Interviewer: The target is a DUF721 domain-containing protein from Porphyromonas: MKRRYTSDKIDKVLQDATEEVSLLSAVKRYSDVYEAWLLSPLSQGLTESVEISFEGDDTILIICKSSVVWHRLNLSKESLRELFDETMREHGIKKIELKRV

The starting nanobody, numbered sequentially along its chain, is: QVQLVESGGGLVQAGDSLRLSCAASGRPNSRTVYGWFRQALGKEREFVAVISVRSGLTYYTDSVKGRFTISRDNAKNTVYLQMNSLKPEDTAVYYCARGTISERGFFPNPDDIDYWGQGTQVTVSS

Predicted complex (target, then binder):
């Protein structure tokens, strides 16, 4: 019993550390992706019309607040992929999705 | 009071490499970006590359992707532009620049740059 309590405590400490690392990784991922957006000329004049979010662990979700913005970015999909290429590789992101609200 | 001093320009042949340096004074913050612009004779000053102080993320104009690399030495506050496979079309005065990222985005418009260097000439002969 006491040996199980010690083993269970060690397991919880490892789990808590894993969760903390995961949260820090998610914050870094968001900050890096958002900054990549801001560094690109594609963001000029659109930052208030676009929200950057994530779907699951592998998808950047670009939420466009109007159909005009959605169409403009849809015509620039290759530029979006190039823009996010470095951050996608670093963070294991595989897809970019455009969504209209 | 920020000063940007470029060096490393010169005359080279097509296919050669050059490394530009920009010594920056003044303390950057987490929203500071450094970049390179260039201006060919008779043309508008154009964006070449940018690097973020916070993340180290970079962005390049299409014509230099794969050939040019921007980097920064934090300790020396010095920004570099490694230019490989140079072409005559790369002939220009190269300017170091310091700007600030805002929530409206950074688009490399000369009017949005906070500080400019004096420029260094790069000439690429055929």
């Amino acid at each position: 019993m006491k040996r199980r309590y010690t083993s269970d405590k060690i397991d919880k400490v490892l789990q808590d550390a894993t969760e903390e690392v995961s949260l820090l990784s998610a914050v870094k991922r968001y900050s890096d992706v958002y900054e990549a957006w801001l560094l690109s000329p594609l963001s000029q004049g659109l930052t208030e019309s676009v929200e950057i979010s994530f779907e699951g662990d592998d998808t950047i979700l670009i939420i466009c607040k109007s159909s005009v913005v959605w169409h403009r970015l849809n015509l620039s999909k290759e530029s979006l992929r190039e823009l996010f290429d470095e951050t996608m590789r670093e963070h294991g992101i595989k897809k970019i999705e455009l969504k209209r609200v | 009071q920020v000063q940007l001093v470029e060096s490393g320009g010169g005359l080279v042949q097509a296919g050669d490499s050059l490394r530009l340096s920009c010594a920056a004074s003044g303390r950057p913050n987490s929203r500071t970006v450094y970049g390179w612009f260039r201006q060919a004779l008779g043309k508008e000053r154009e964006f070449v590359a940018v690097i973020s102080v916070r993340s180290g993320l970079t962005y390049y104009t299409d014509s230099v992707k794969g050939r040019f690399t921007i980097s920064r030495d934090n300790a020396k506050n010095t920004v570099y532009l490694q230019m490989n496979s140079l072409k005559p079309e790369d002939t220009a005065v190269y300017y170091c620049a310091r700007g600030t990222i805002s929530e409206r985005g950074f688009f490399p418009n000369p009017d949005d740059i906070d500080y400019w260097g004096q420029g260094t000439q790069v000439t690429v002969s055929s």

All structures and binding outcomes here come from prediction, not measurement.

What does Leu57Trp do in the binder's CDR2?

Designer: The modelled interface deteriorates sharply. Leucine rests against target Asp32, Ala36, Glu86 and Thr87. Tryptophan keeps Ala36 but otherwise shifts to target Leu39 and Leu83, which suggests the ring is too bulky for leucine's place. Leu57 stays.

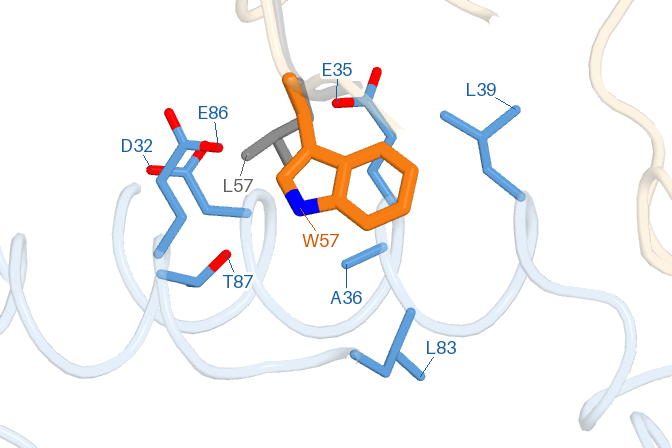
Leu57Trp, with the old side chain gray, the new one orange, and target residues including Asp32, Ala36 and Leu39 blue. These views use one predicted model apiece and draw its polar contacts as dashes; only those that persist from model to model count as bonds in the text.

Interviewer: What about Ile101Val with Arg104Leu, in CDR3?

Designer: The pair ranks lower and is dropped. Ile101 lies against target Glu35, Leu38 and Leu39, whereas valine here reaches only Leu38. Position 104 only grazes the target either way, and binder Phe107 loses target Pro41. This step cannot separate the substitutions' effects.

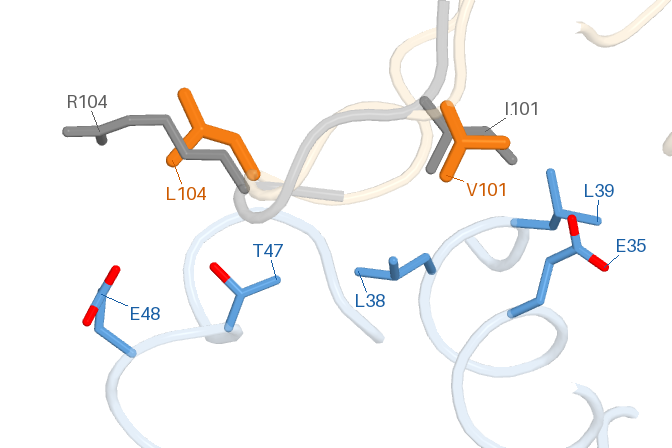
Ile101Val and Arg104Leu with target Glu35, Leu38, Leu39 and Thr47.

Interviewer: And Gly105Gln, Phe106Gly and Phe107Thr together?

Designer: Predicted affinity decreases greatly, so none is kept. Beforehand, Phe106 makes a backbone hydrogen bond with target Leu38, and Phe107 leans on target Pro41. Removing both rings may be costly, but the variant has no reliable placement to confirm that.

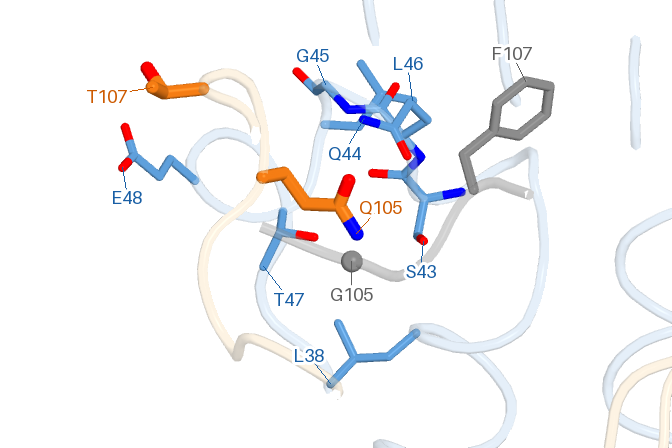
Gly105Gln and Phe107Thr laid onto the earlier design's pose, near target Leu38, Gln44 and Thr47.

Interviewer: How does Gly105Val fare alone?

Designer: The modelled interaction gets weaker, and glycine stays. Glycine skims the target around Leu38 and Gln44, while valine finds no lasting contact. Binder Phe106 moves onto target Ser40, Pro41 and Gln44 as binder Phe107 leaves Pro41, so the branched side chain may reshape the loop.

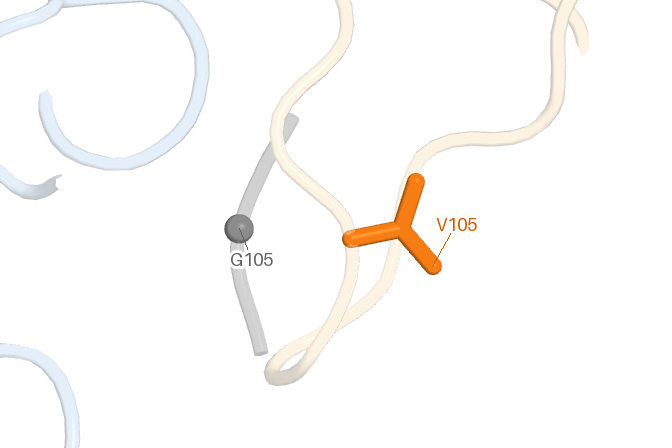
Gly105Val, with the old binder laid onto the new pose and no target residue close enough to draw.

Interviewer: What happens with Pro28Thr in CDR1 plus Leu57Asn?

Designer: The modelled interface improves, and both enter the working design. Asn57 trades leucine's packing for hydrogen bonds to target Glu35 and the backbone of target Asp32. An amide donates hydrogen bonds, which plausibly suits this acidic patch. Position 28 makes no stable contact before or after, though an indirect contribution is possible.

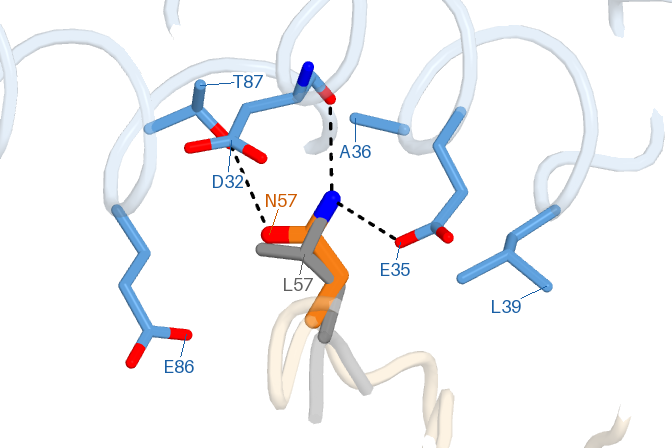
Leu57Asn among target Asp32, Glu35, Ala36 and Glu86.

Interviewer: And Thr100Ile, Gly105Ser and Pro108Gln?

Designer: Predicted affinity increases, and all three are carried forward. Unlike proline, Gln108 engages the target, hydrogen bonding to its Leu39 backbone. Ile100 and Ser105 have no steady partners. Elsewhere, binder Glu103 gains packing and a hydrogen bond with target Tyr34, and binder Val50 meets Leu39, while binder Phe106 loses its backbone bond. The new polar contacts may explain the gain, but no single substitution can claim it.

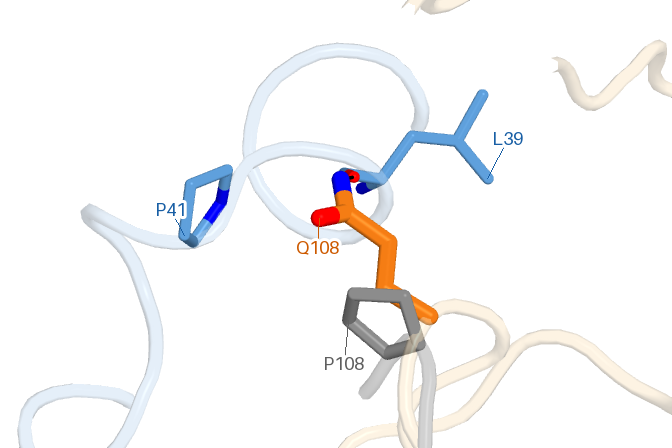
Pro108Gln beside target Leu39 and Pro41.

Interviewer: What comes of Asn57Leu, Arg104Gly and Phe106Ser?

Designer: That combination ranks lower and is set aside. Leucine recovers its old packing but gives up asparagine's hydrogen bonds. Phe106 by now covers target Ser40, Pro41 and Gln44, and serine retains only Gln44. Either loss could matter, while position 104 remains without steady contact.

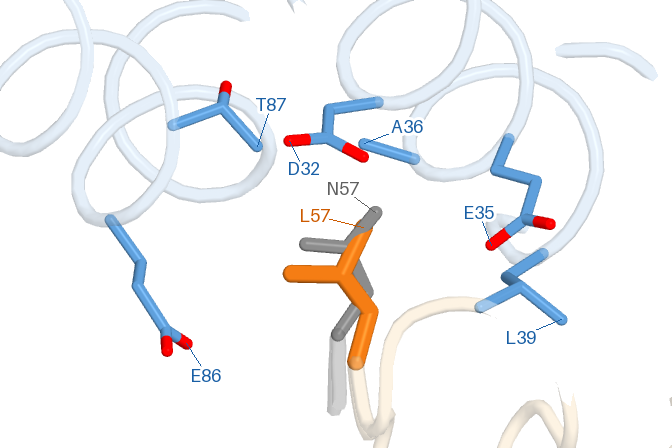
Asn57Leu among target Asp32, Glu35, Ala36 and Thr87.

Interviewer: What about Ile101Val by itself?

Designer: The modelled interaction gets stronger, so Val101 joins the working design. Both side chains touch target Glu35, Leu38 and Leu39, so the contacts don't explain the gain. The earlier step with valine ranks lower, but it includes Arg104Leu and a different background. A substitution's value may depend on its neighbors.

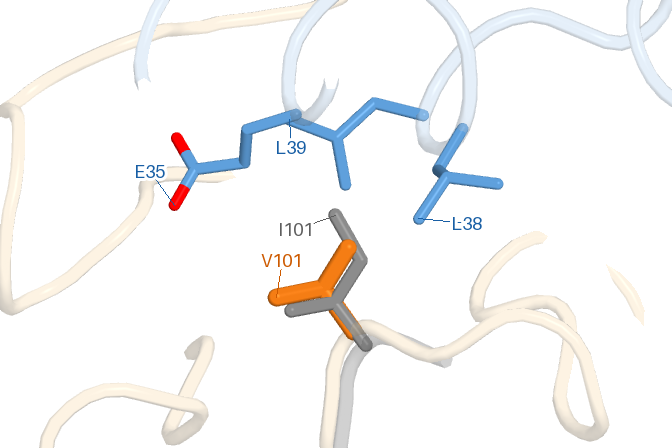
Ile101Val against target Glu35, Leu38 and Leu39.

Interviewer: How do Ser55Lys, Val101Asn and Ser102Phe do?

Designer: They rank far lower and are discarded, with no dependable bound arrangement. In the working design, Ser55 hydrogen bonds to target Glu35, Val101 supplies nonpolar packing, and Ser102 brushes target Leu38. Lysine may be too long despite its complementary charge, and asparagine may suit the target's leucines poorly.

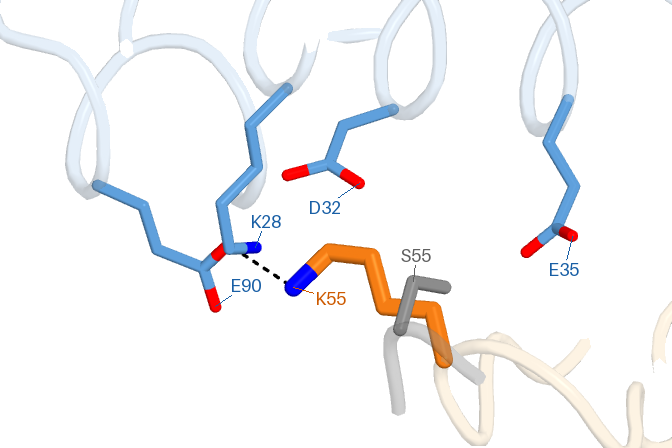
Ser55Lys near target Lys28, Asp32, Glu35 and Glu90.

Interviewer: And Thr58Ile, in CDR2?

Designer: Predicted affinity is essentially unchanged, and threonine stays. Its hydrogen bond to target Glu86 disappears, and isoleucine offers no steady replacement, so that bond appears to contribute little.

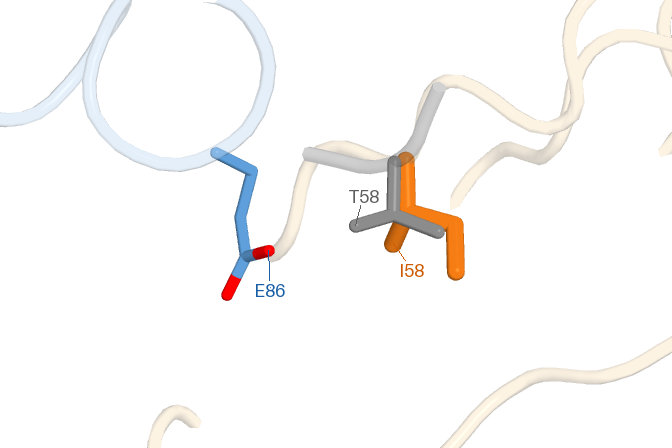
Thr58Ile beside target Glu86.

Interviewer: What does Ser55Asp with Phe106Leu do?

Designer: The modelled interface deteriorates severely, and neither is retained. The variant cannot be placed with confidence, so its contacts are unknown. Aspartate would put a negative charge where serine bonds to target Glu35, making repulsion plausible, but the ring against target Pro41 is also gone.

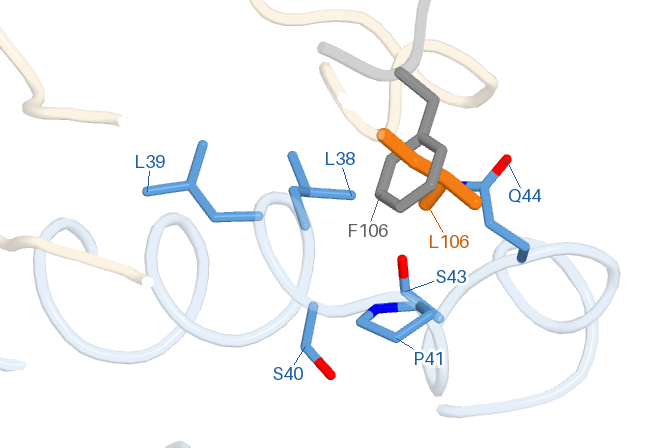
Phe106Leu laid onto the earlier design's pose, near target Ser40, Pro41 and Gln44.

Interviewer: And Glu103Arg, Arg104Leu and Gln108Tyr?

Designer: Predicted affinity decreases steeply, leaving the working design as it is. This step replaces the side chains that hydrogen bond to target Tyr34 and the target's Leu39 backbone, whereas Arg104 has no regular partner. Losing those bonds could unsettle CDR3, although no trustworthy pose emerges to show it.

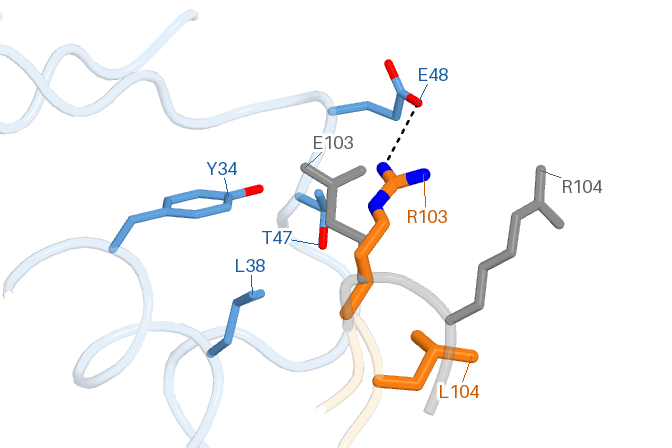
Glu103Arg and Arg104Leu with target Tyr34, Leu38, Thr47 and Glu48.

Interviewer: What about Val50Pro, Ser102Lys and Phe106Leu?

Designer: The modelled interaction gets much weaker, so all are dropped. Positions 50 and 102 keep their contacts, but Leu106 abandons the target's Pro41 patch for Leu38 and Thr47, and binder Gln108 loses its hydrogen bond. New contacts, including a salt bridge from binder Arg104 to target Glu48, apparently do not compensate for the rearrangement.

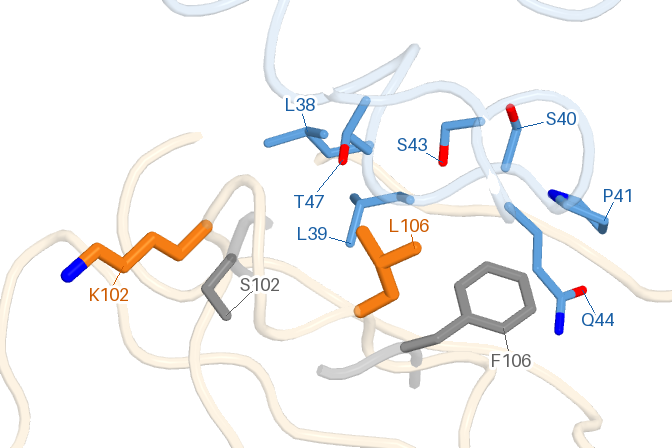
Phe106Leu and Ser102Lys with target Leu38, Pro41, Gln44 and Thr47.

Interviewer: How do Arg54Met, Val101Thr and Ser102Arg fare?

Designer: They rank much lower and are not kept. Arg54 forms salt bridges with target Asp32 and Glu35 and a hydrogen bond to the backbone of target Ser31. Uncharged methionine cannot reproduce that chemistry, and threonine adds polarity beside the target's leucines. With the variant's position uncertain, both explanations remain inferences.

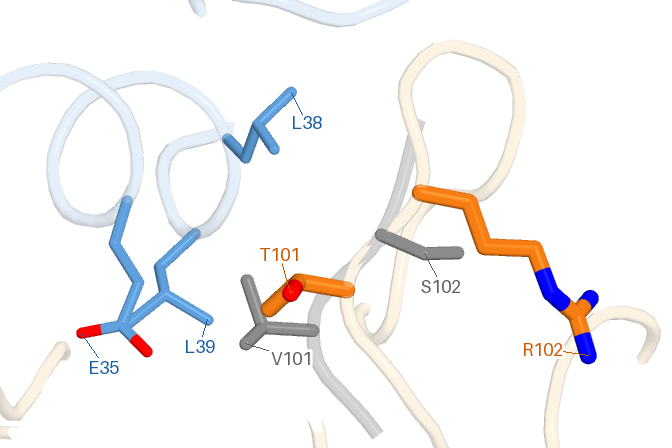
Val101Thr and Ser102Arg near target Glu35, Leu38 and Leu39.

Interviewer: And Ser102Asn alone?

Designer: The modelled interface holds about level, so serine stays. Either residue only brushes target Leu38. Binder Glu103 stops resting against that leucine, at no evident cost.

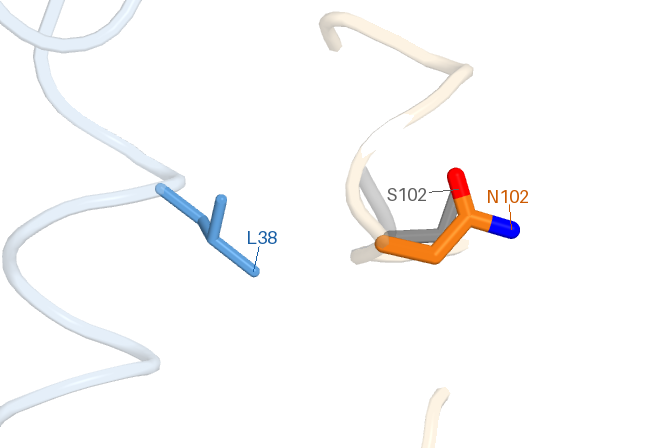
Ser102Asn beside target Leu38.

Interviewer: What follows from Asn57Ile, Phe106Pro and Gln108Gly?

Designer: A large decrease in predicted affinity, and the working design stands. Ile57 sits against target Asp32, Ala36 and Leu39 without asparagine's hydrogen bonds. Pro106 has no stable contact, and Gly108 loses the bond to Leu39. Binder Val101 also sheds some packing, so the damage may be spread across both loops.

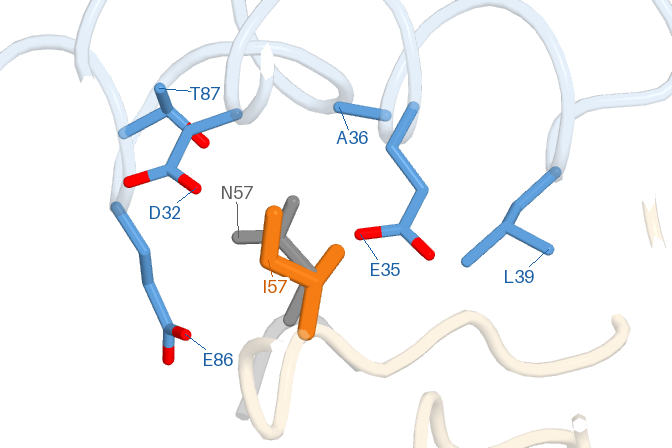
Asn57Ile among target Asp32, Glu35, Ala36 and Leu39.

Interviewer: What does Thr58Asn do?

Designer: It ranks about the same, and Thr58 remains. The hydrogen bond to target Glu86 fades to a glancing touch, and binder Glu103 comes away from target Leu38. As with isoleucine, the Glu86 bond looks dispensable.

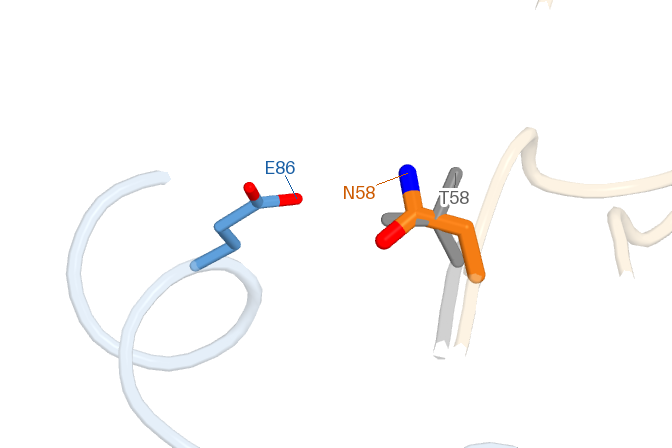
Thr58Asn beside target Glu86.

Interviewer: Which design ranks highest overall?

Designer: The one carrying Pro28Thr, Leu57Asn, Thr100Ile, Ile101Val, Gly105Ser and Pro108Gln. It ranks far higher than the start, and its interface is confidently predicted. Its sequence is: QVQLVESGGGLVQAGDSLRLSCAASGRTNSRTVYGWFRQALGKEREFVAVISVRSGNTYYTDSVKGRFTISRDNAKNTVYLQMNSLKPEDTAVYYCARGIVSERSFFQNPDDIDYWGQGTQVTVSS

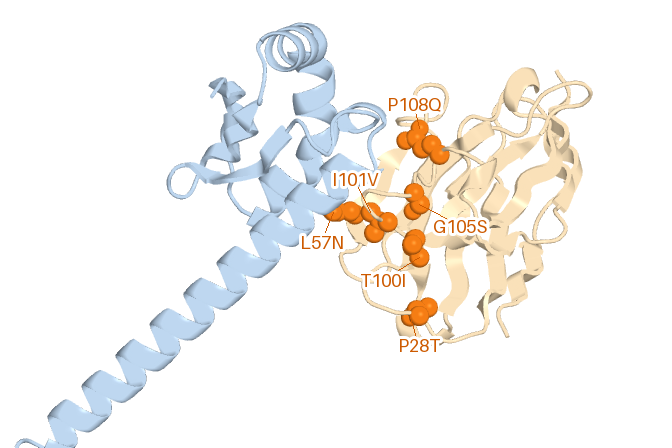
The whole final complex, with the target pale blue, the binder pale orange, and side chains that differ from the start as orange spheres.

Interviewer: What does this target want from a binder?

Designer: The predictions favor hydrogen bond donors and a well-placed positive charge facing target Asp32 and Glu35, supplied by binder Ser52, Arg54, Ser55 and Asn57. Around target Leu38 and Leu39, they favor compact nonpolar side chains, as in binder Val50 and Val101. The binder's aromatic Tyr59 and Phe106 cover the target loop at Ser40 and Pro41.

Polar contacts complete the site: binder Glu103 with target Tyr34, binder Gln108 with the target's Leu39 backbone, and framework Lys65 with target Glu86's helical neighbor Glu82. Binder position 58 tolerates isoleucine or asparagine, and 102 tolerates asparagine.

In the binder, the predictions disfavor tryptophan at 57 and valine at 105. They also argue against charge at 55, polar residues at 101, and removing Arg54 or the Phe106 ring, though those warnings rest only on steps with several substitutions.